Antibody Fv designs against a DUF3828 domain-containing protein

A tryptophan, set in a loop between a glycine and an aspartate, is the most distinctive residue of this site on a DUF3828 domain-containing protein from Chromobacteriaceae. Around it lie aliphatic side chains and charges of both signs. Every structure and effect reported here is computed, not measured.

Target sequence: MMNASIPLLCLALAAPIASAAGAPQAMLENYLAKDAAGMRLQEYPAARYFANYQDEPGWDMVTLITGYGVQPQQCGPRRCEFVVRYQLDPTRPSDEQAKPHPKGGEEKARYVVVKQGGGWKIDSGSMREPHVKRGALR

Starting Fv: VH: QVQLQQSGTELKKPGASVKISCKATGYNITVNRMEWIKQRPGHGLEWIGEIRLYRGKINYNENFKGKATFTANTSSNTVYMQLSSLTSEDSAVYYCARGIPLIGFASWGQGTLVTVSA VL: DIVMTQSQKFMSTSVGDRVSVTCKASQNIYDSLAWYQEKPGQSPKTLIYSAIVRSSGVPDRFTGSASGTDFTLTITNVQSEDLAEYFCQQLYGGRWTFGGGTKLEIK

Folding the sequences together gives this model.
Amino acid sequence: MMNASIPLLCLALAAPIASAAGAPQAMLENYLAKDAAGMRLQEYPAARYFANYQDEPGWDMVTLITGYGVQPQQCGPRRCEFVVRYQLDPTRPSDEQAKPHPKGGEEKARYVVVKQGGGWKIDSGSMREPHVKRGALR
Amino acid sequence: QVQLQQSGTELKKPGASVKISCKATGYNITVNRMEWIKQRPGHGLEWIGEIRLYRGKINYNENFKGKATFTANTSSNTVYMQLSSLTSEDSAVYYCARGIPLIGFASWGQGTLVTVSA
Amino acid sequence: DIVMTQSQKFMSTSVGDRVSVTCKASQNIYDSLAWYQEKPGQSPKTLIYSAIVRSSGVPDRFTGSASGTDFTLTITNVQSEDLAEYFCQQLYGGRWTFGGGTKLEIK
């Protein structure tokens, strides 16, 4: 936070640097863990995690990952932004099942989390294909 | 809950055509692949092909090219398979199924019996 | 095409037994294999995917395993409701080929 360049009233509304995202980050991390475990392959979770699931884009492949990290960006009382850094798995079952990432690497994905109905949900504009750990499938 | 409801039993003569419907509830057919499978008595399961509406792509098993044709009506959340120039070899139960990467064929329709006899 | 071979077409067992259904791929398919159960009068349903992962709601007594191109579905403590035909399917190459099936009878 830029304490020296921000009026005191604005800083009173700002979230703490280290844990600004609280409940919305916890919800996103819960979703990411379940997505990594293959939840979206076995059930249709849209209403549980997504604000407007009828806009779900089609997905005919998954992205295989070895891990991920969540980095909060800006958070307000009704809307939080996150960057998720996925570590890509260079292995895959076939071109028909998973996107190719032969060198591995990192994928950054932006997630917007919004307050809806007394809870936090992922904005439908942030919907992506499933990101699944191969180890979790074993 | 995802359900796939197929049209009913068909009794056809050789040379005719048949069109089987597969109506989905619980998800939008544009999201995932829709697969078609043939099961003959005394035979196993044979993949006919798939439609990937999201990508506007249809893949046919070479053995069924010219035999099977897939179409869809997204307004009614329904996919169709037409079988042409029917012979006794086409007598089978036909399934639609929701195709999911890694899992395979996750949700199956109840099956449609097609009988071809003179 | 990738050929999936289930060498045993019929198997007979008793409640409480352990039984193994085998499936062999004609080439390396890695872990891209599913097992299906088709009970009499019902549509197939997925039991195991990625060779070893149980689908949601499948009892722990169903176990998938793999060694090279040899895949096994093991059912322990067999129950009467396990009367079904079991199919393997490869998901590695296009054309999604199936094994010929194994009918399990329960005495």

Antibody residues carry H: or L: for the heavy or light chain, numbered sequentially along each, and target residues have no prefix. The template is the best design so far, on which each new design is built.

At the start, CDR-H1 and CDR-H3 both rest on that tryptophan, Trp59, with CDR-H3 also covering Leu41 and Val62. Heavy-chain arginines meet Asp60 and Glu96, while the light chain reaches Gln42, Pro93 and Arg134.

1. The H:Y54F/L:D31E variant's predicted binding parallels that of the template, which is kept. In CDR-H2, H:Phe54 lacks the tyrosine hydroxyl and still lies against Gly58, though no longer against Pro57. In CDR-L1, the longer H-bond-accepting acid L:Glu31 preserves the salt bridge to Arg134. The hydroxyl and the exact length of the acid both seem to matter little.

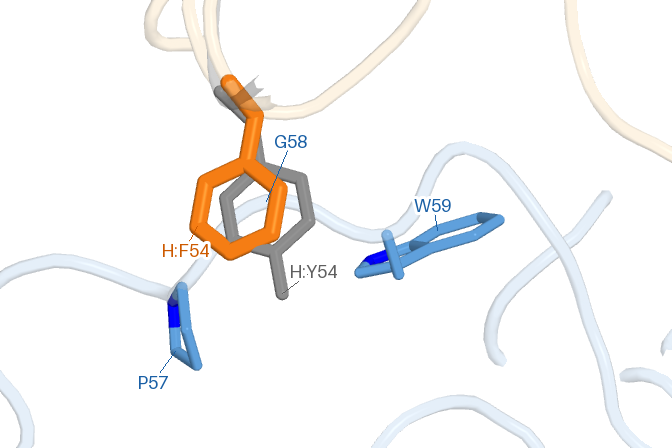
H:Y54F beside Pro57, Gly58 and Trp59, with the old side chain gray, the new one orange and the target's residues blue. Each close-up shows one of several predicted models, with close polar atoms joined by dashes; the text counts only contacts that most of the models share.

2. Under H:Y27P/H:R55K/L:S55D, interaction with the target is predicted to be disfavoured, so the template stays. H:Pro27 still touches Tyr44, but H:Lys55 loses the arginine's packing and salt bridge with Asp60, and L:Asp55 gives up a faint contact with Gln42. The pose shifts, bringing L:Val53 onto Arg138 while breaking the backbone hydrogen bond between H:Val31 and Trp59. Lysine may be a poor substitute for arginine's broad guanidinium group, although any of the three replacements could cause the shift.

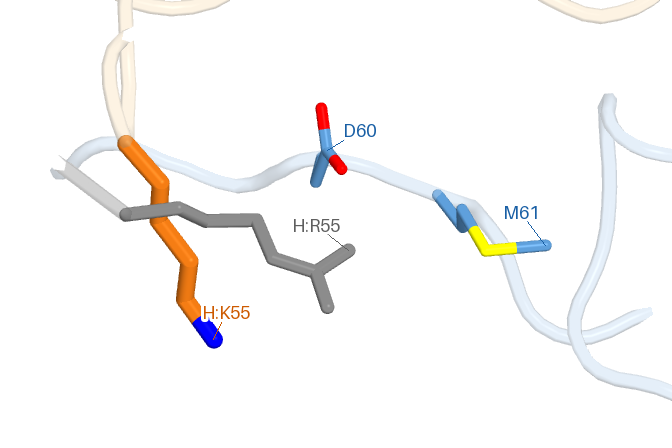
H:R55K with Asp60 and Met61.

3. In the modelled complex, H:Y54N/L:Y49G/L:Y92R binds more favourably than the template and takes its place. H:Asn54 keeps the Gly58 contact without a ring. In CDR-L3, L:Arg92 packs against Pro93 as the tyrosine did and adds a hydrogen bond to its backbone. The framework replacement L:Y49G removes both packing and a hydrogen bond with Gln42, and H:Ile103 also leaves that residue. The new backbone bond may help, but with so many losses the contacts do not fully explain the gain.

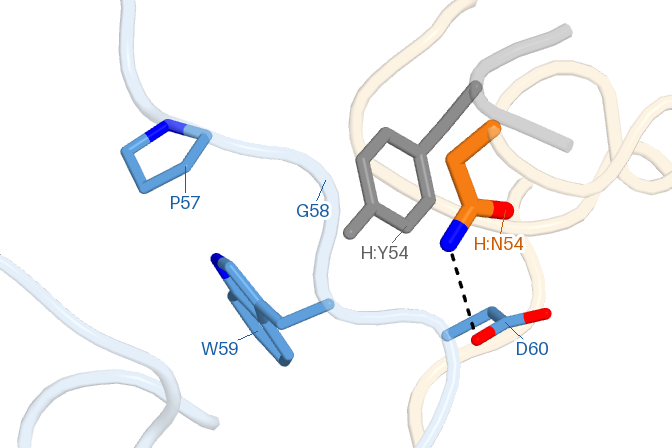
H:Y54N with Pro57, Gly58, Trp59 and Asp60.

4. H:N32F/L:L91F/L:R92K is predicted to bind far less strongly than the template and is set aside. In CDR-H1, H:Phe32 still packs against Trp59, but cannot make the asparagine's hydrogen bond to its backbone. L:Phe91 presses on Gln97, which the leucine only grazed, and L:Lys92 trades Pro93 for the Ser94 backbone. H:Val31 also loses its backbone bond to Trp59, and H:Ile100 its packing there. The added bulk plausibly disturbs the fit around the tryptophan.

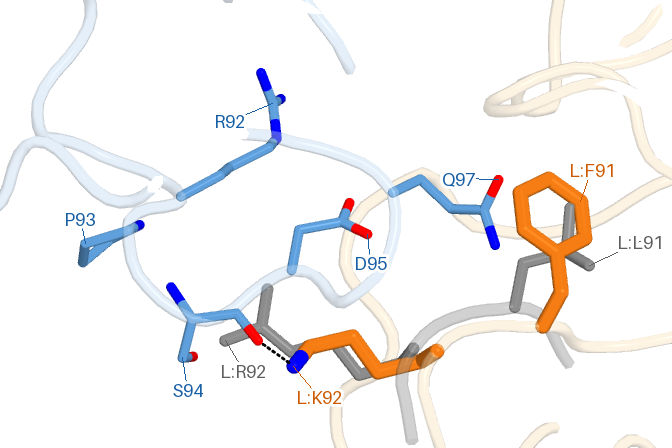
L:R92K and L:L91F with Arg92, Pro93, Ser94 and Gln97.

5. The H:T30A/L:S56R variant falls far short of the template in predicted binding and is not kept. H:Ala30 gives up only a marginal touch on Gly58. In CDR-L2, L:Arg56 retains a backbone bond to Gln42, adds a hydrogen bond to the Glu43 backbone and lies across Tyr44 and Pro45. H:Arg98 also gains a salt bridge with Glu43. However, H:Val31 stops packing on Glu56 and Trp59, and H:Asn32 loses its bond to Trp59. New contacts at the edge apparently cannot repay a looser hold on the central loop.

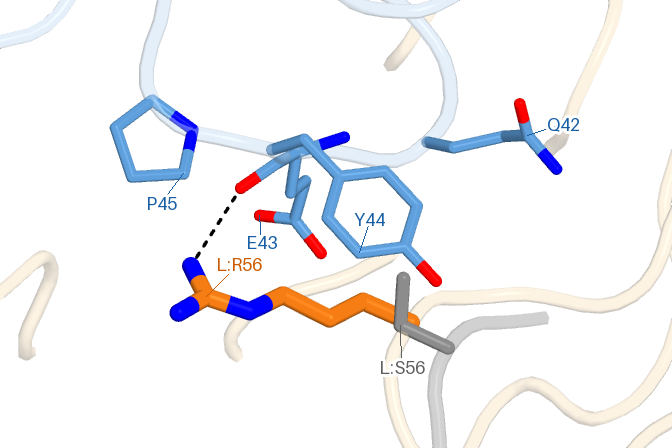
L:S56R with Gln42, Glu43, Tyr44 and Pro45.

6. With H:R52G/H:S107G/L:R92Q, the predicted interaction is essentially unaffected, and the template stays. H:Gly52 forfeits salt bridges to Asp60 and Glu96, while H:Gly107 loses only a slight contact with Glu43. L:Gln92 stays against Pro93 and forms hydrogen bonds with Arg134 and the backbones of Thr91 and Ser94. Elsewhere, H:Ile100 leaves Trp59, but H:Asn54 bonds to the Gly58 backbone and L:Ser32 to Arg134. Either H:Arg52 is dispensable, since other arginines face the same acids, or the new bonds offset its loss.

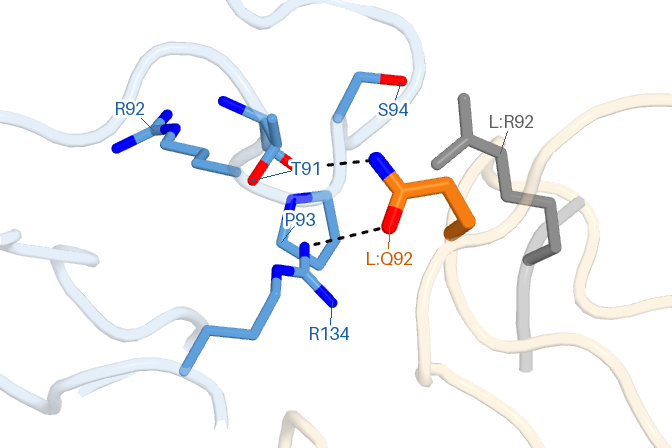
L:R92Q with Thr91, Pro93, Ser94 and Arg134.

7. In the model, H:R33Y/L:V53Y/L:R92L binds far less favourably than the template and is dropped. No reliable pose emerges, so only the old contacts can guide interpretation. H:Arg33 bonds to the backbones of Asp60 and Glu96 and pairs with the Glu96 carboxylate, a combination tyrosine is unlikely to reproduce. L:Val53 rests on Leu137, where a ring may be too large, and a leucine side chain cannot supply the hydrogen bond from L:Arg92 to Pro93.

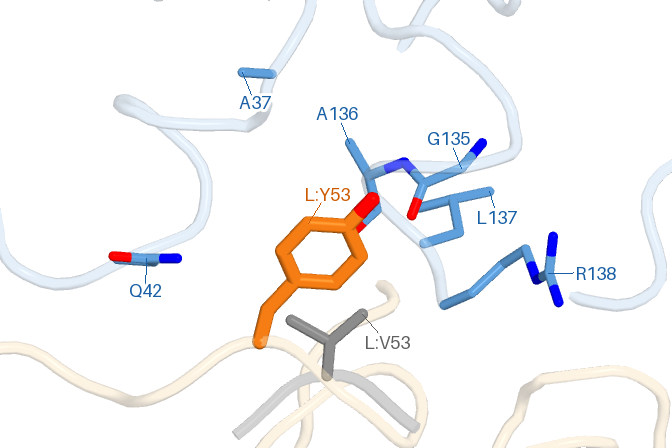
L:V53Y with Gln42, Leu137 and Arg138.

8. H:L102F/L:R92M is expected to bind much less strongly than the template, which is retained. In CDR-H3, H:Leu102 fits among Leu41, Val62 and Val132 while its backbone bonds to Gln97. H:Phe102 instead meets Lys34, Ala37, Gly38 and Met39, and L:Met92 moves from Pro93 to Ala33 and Lys34. The antibody has settled on a different patch, perhaps because the aliphatic cluster that accepts leucine has no room for a rigid ring.

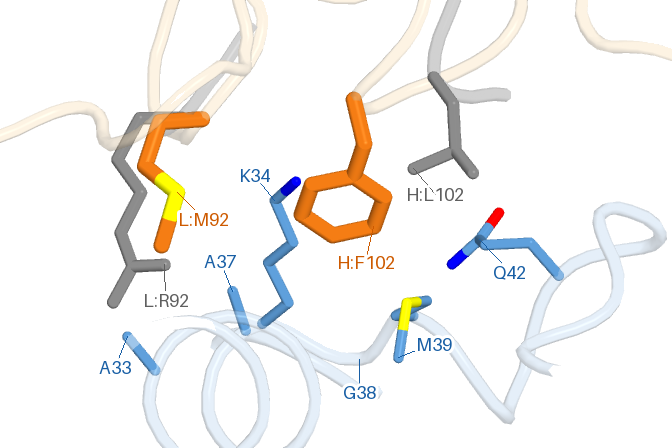
H:L102F and L:R92M with Ala33, Lys34, Ala37, Gly38 and Met39, the old binder laid onto the new pose.

9. The H:V31R/H:I100L variant greatly underperforms the template in predicted binding and is discarded. H:Arg31 keeps the backbone bond to Trp59 but loses valine's packing on Glu56 and Trp59, and forms no salt bridge with Glu56. H:Leu100 touches Trp59 but no longer Leu41, and H:Asn32 stops packing on the tryptophan. Both replacements remove a side chain branched at the beta carbon, a compact shape that may suit these positions.

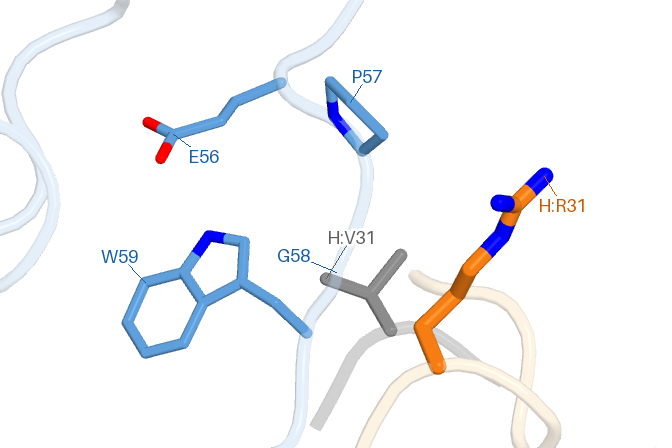
H:V31R with Glu56, Pro57, Gly58 and Trp59.

10. Under H:N32G/H:I100L, the predicted interaction is strongly disfavoured, leaving the template in place. The model finds no dependable arrangement. Glycine removes the side chain with which H:Asn32 packs against Trp59 and bonds to its backbone, while leucine reshapes the residue spanning Leu41 and Trp59. H:I100L has now appeared in two poor designs, but each also alters CDR-H1, so its own share is unknown.

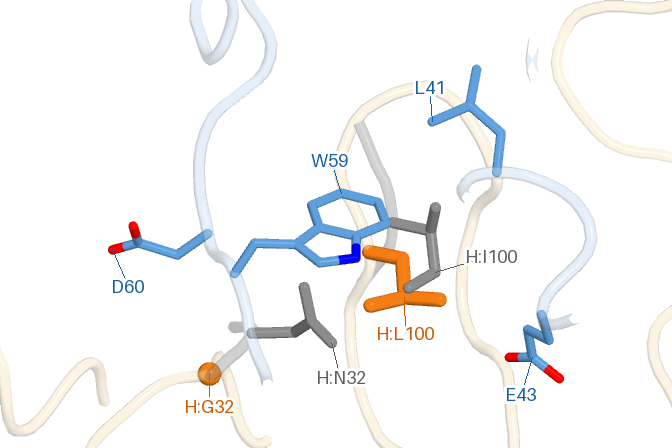
H:I100L and H:N32G with Leu41, Trp59 and Asp60.

11. The modelled H:L102Y/L:R54I/L:L91Y variant binds far less favourably than the template and is not carried forward. Its placement on the target is uncertain. L:Arg54 only brushes Gln42, and L:Leu91 only brushes Ser94 and Gln97, whereas H:Leu102 is closely engaged with Leu41, Val62 and Val132. Tyrosine would bring bulk and a hydroxyl into that nonpolar patch. Crowding is a reasonable guess, consistent with the phenylalanines at H:102 in design 8 and L:91 in design 4.

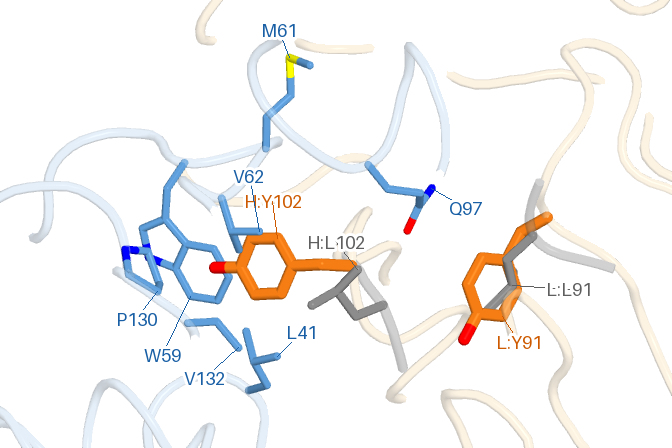
H:L102Y and L:L91Y laid onto the earlier design's pose, with Leu41, Val62, Gln97 and Val132.

12. H:R33Y/H:P101A is predicted to bind far more weakly than the template, which again stays. No credible pose is found. In the template, H:Pro101 nestles against Trp59, Asp60, Met61, Val62 and Gln97, and alanine would reduce that surface while freeing the CDR-H3 backbone. As in design 7, tyrosine also removes the charge that H:Arg33 offers Glu96. Either loss could be enough.

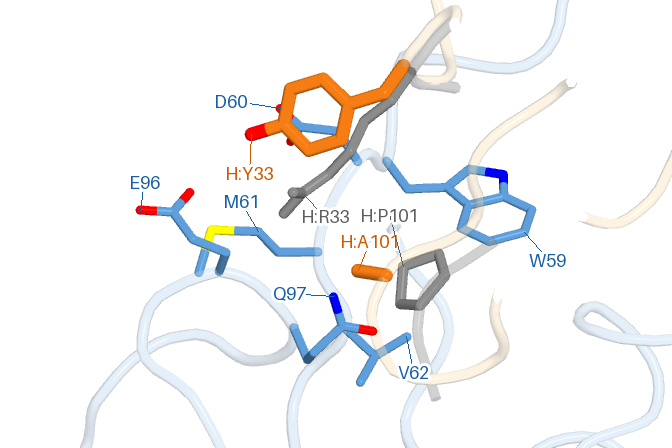
H:P101A and H:R33Y laid onto the earlier design's pose, with Trp59, Asp60, Val62, Glu96 and Gln97.

13. The H:R55K/H:I103P/L:D31T variant trails the template by a wide margin in predicted binding and is set aside. The complex is too uncertain to show new contacts. Threonine cannot keep the salt bridge from L:Asp31 to Arg134, which glutamate preserved in design 1. Proline may bend CDR-H3 where H:Ile103 rests on Leu41, and H:Lys55 has already failed to hold Asp60 in design 2.

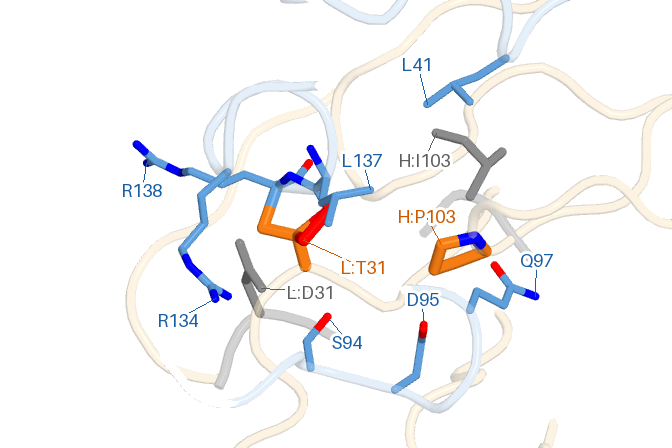
L:D31T and H:I103P with Leu41, Gln97 and Arg134.

14. With H:N32S/H:R33P/L:W96Y, interaction is predicted to be heavily disfavoured, and the template is unchanged. The antibody has no well-defined position. Serine may be too short to bond to the Trp59 backbone as H:Asn32 does, and proline has neither the charge nor the hydrogen-bond donors that H:Arg33 presents to Asp60 and Glu96. L:Trp96 also packs against Glu96, so this design probably weakens the hold on that acid from both chains.

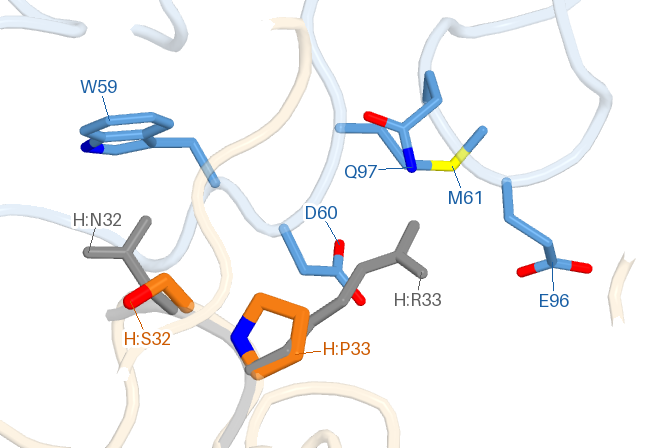
H:R33P and H:N32S laid onto the earlier design's pose, with Trp59, Asp60 and Glu96.

15. In the computed complex, H:I100V/L:R92D binds more favourably than the template and replaces it. H:Val100 is smaller than isoleucine but keeps the beta branch and the packing on both Leu41 and Trp59. L:Asp92 gives up the Pro93 contacts and forms a salt bridge with the target's own Arg92. An acid here turns a possible repulsion between arginines into an attraction. That is a likely source of the gain, though the two replacements are not tested apart.

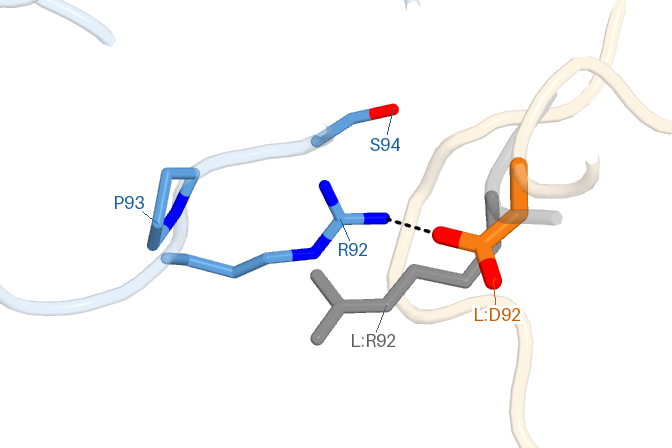
L:R92D with the target's Arg92, Pro93 and Ser94.

16. H:T30V/H:P101H/L:S55D is expected to bind far less strongly than the new template and is dropped. It yields no trustworthy pose. H:Thr30 and L:Ser55 make only glancing contacts, with Gly58 and Gln42 respectively, so suspicion falls mainly on H:P101H. A larger, polar ring is unlikely to fit where proline sits between the Trp59 loop and Gln97. However, L:S55D also appears in the weaker design 2 and may contribute.

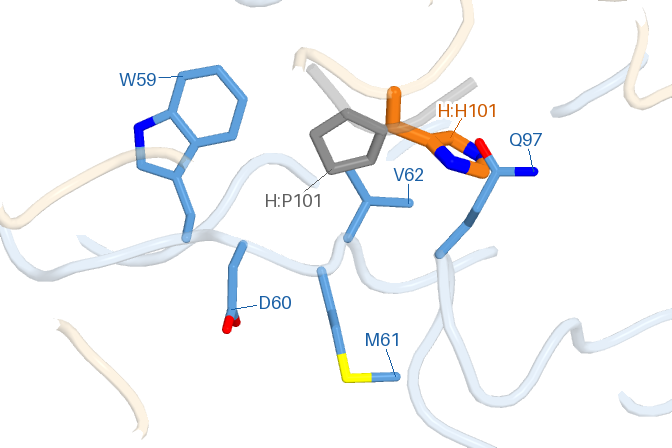
H:P101H laid onto the earlier design's pose, with Trp59, Asp60, Met61, Val62 and Gln97.

17. The H:R98A/L:G94E variant's predicted binding falls far below that of the template, which is kept. Its pose is unresolved, and the old contacts explain little: H:Arg98 just reaches Tyr44, and L:Gly94 just reaches Glu96. L:Glu94 would put a negative charge near Asp95 and Glu96, and losing the arginine at the base of CDR-H3 could change that loop's shape. Both explanations are conjecture.

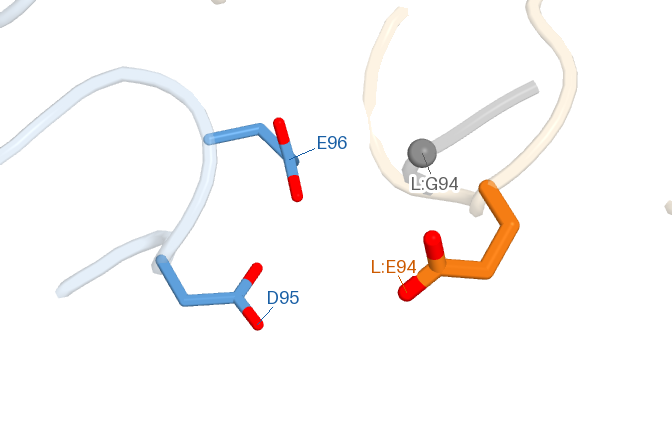
L:G94E laid onto the earlier design's pose, with Asp95 and Glu96.

The best design overall is design 15, which carries H:Y54N/H:I100V/L:Y49G/L:Y92D relative to the start. It is predicted to bind better than the starting Fv, and its interface is modelled with confidence.

Final Fv: VH: QVQLQQSGTELKKPGASVKISCKATGYNITVNRMEWIKQRPGHGLEWIGEIRLNRGKINYNENFKGKATFTANTSSNTVYMQLSSLTSEDSAVYYCARGVPLIGFASWGQGTLVTVSA VL: DIVMTQSQKFMSTSVGDRVSVTCKASQNIYDSLAWYQEKPGQSPKTLIGSAIVRSSGVPDRFTGSASGTDFTLTITNVQSEDLAEYFCQQLDGGRWTFGGGTKLEIK

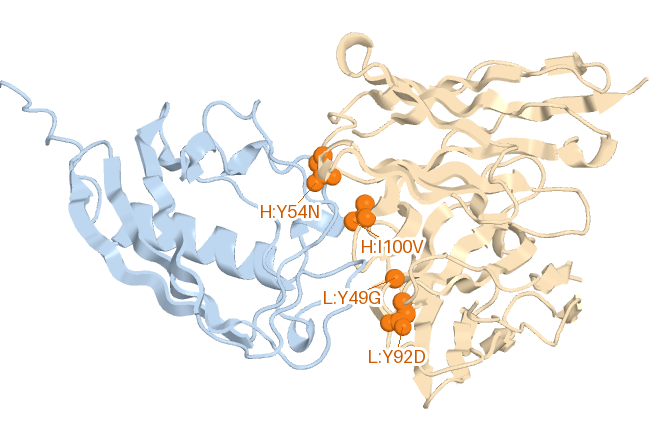
The whole final complex, with the target pale blue, the binder pale orange and the side chains that differ from the start as orange spheres.

The predictions favour a close fit around Trp59 and the neighbouring aliphatic patch. That means compact H:Val31 with its backbone bond, hydrogen-bonding H:Asn32, valine or isoleucine at H:100, proline at H:101, and leucine at H:102 against Leu41, Val62 and Val132. Around this core they favour complementary charge: H:Arg33 and H:Arg55 toward Glu96 and Asp60, an acid at L:31 toward Arg134, and aspartate at L:92 toward Arg92. H:52, H:54 and L:49 appear more forgiving.

The predictions argue against aromatic rings at H:32, H:102 and L:91, against replacing H:Arg33 or H:Pro101, and against gaining peripheral contacts at the expense of Trp59. Because every design combines replacements, these preferences are inferred from recurring patterns, and none is established for a single position alone.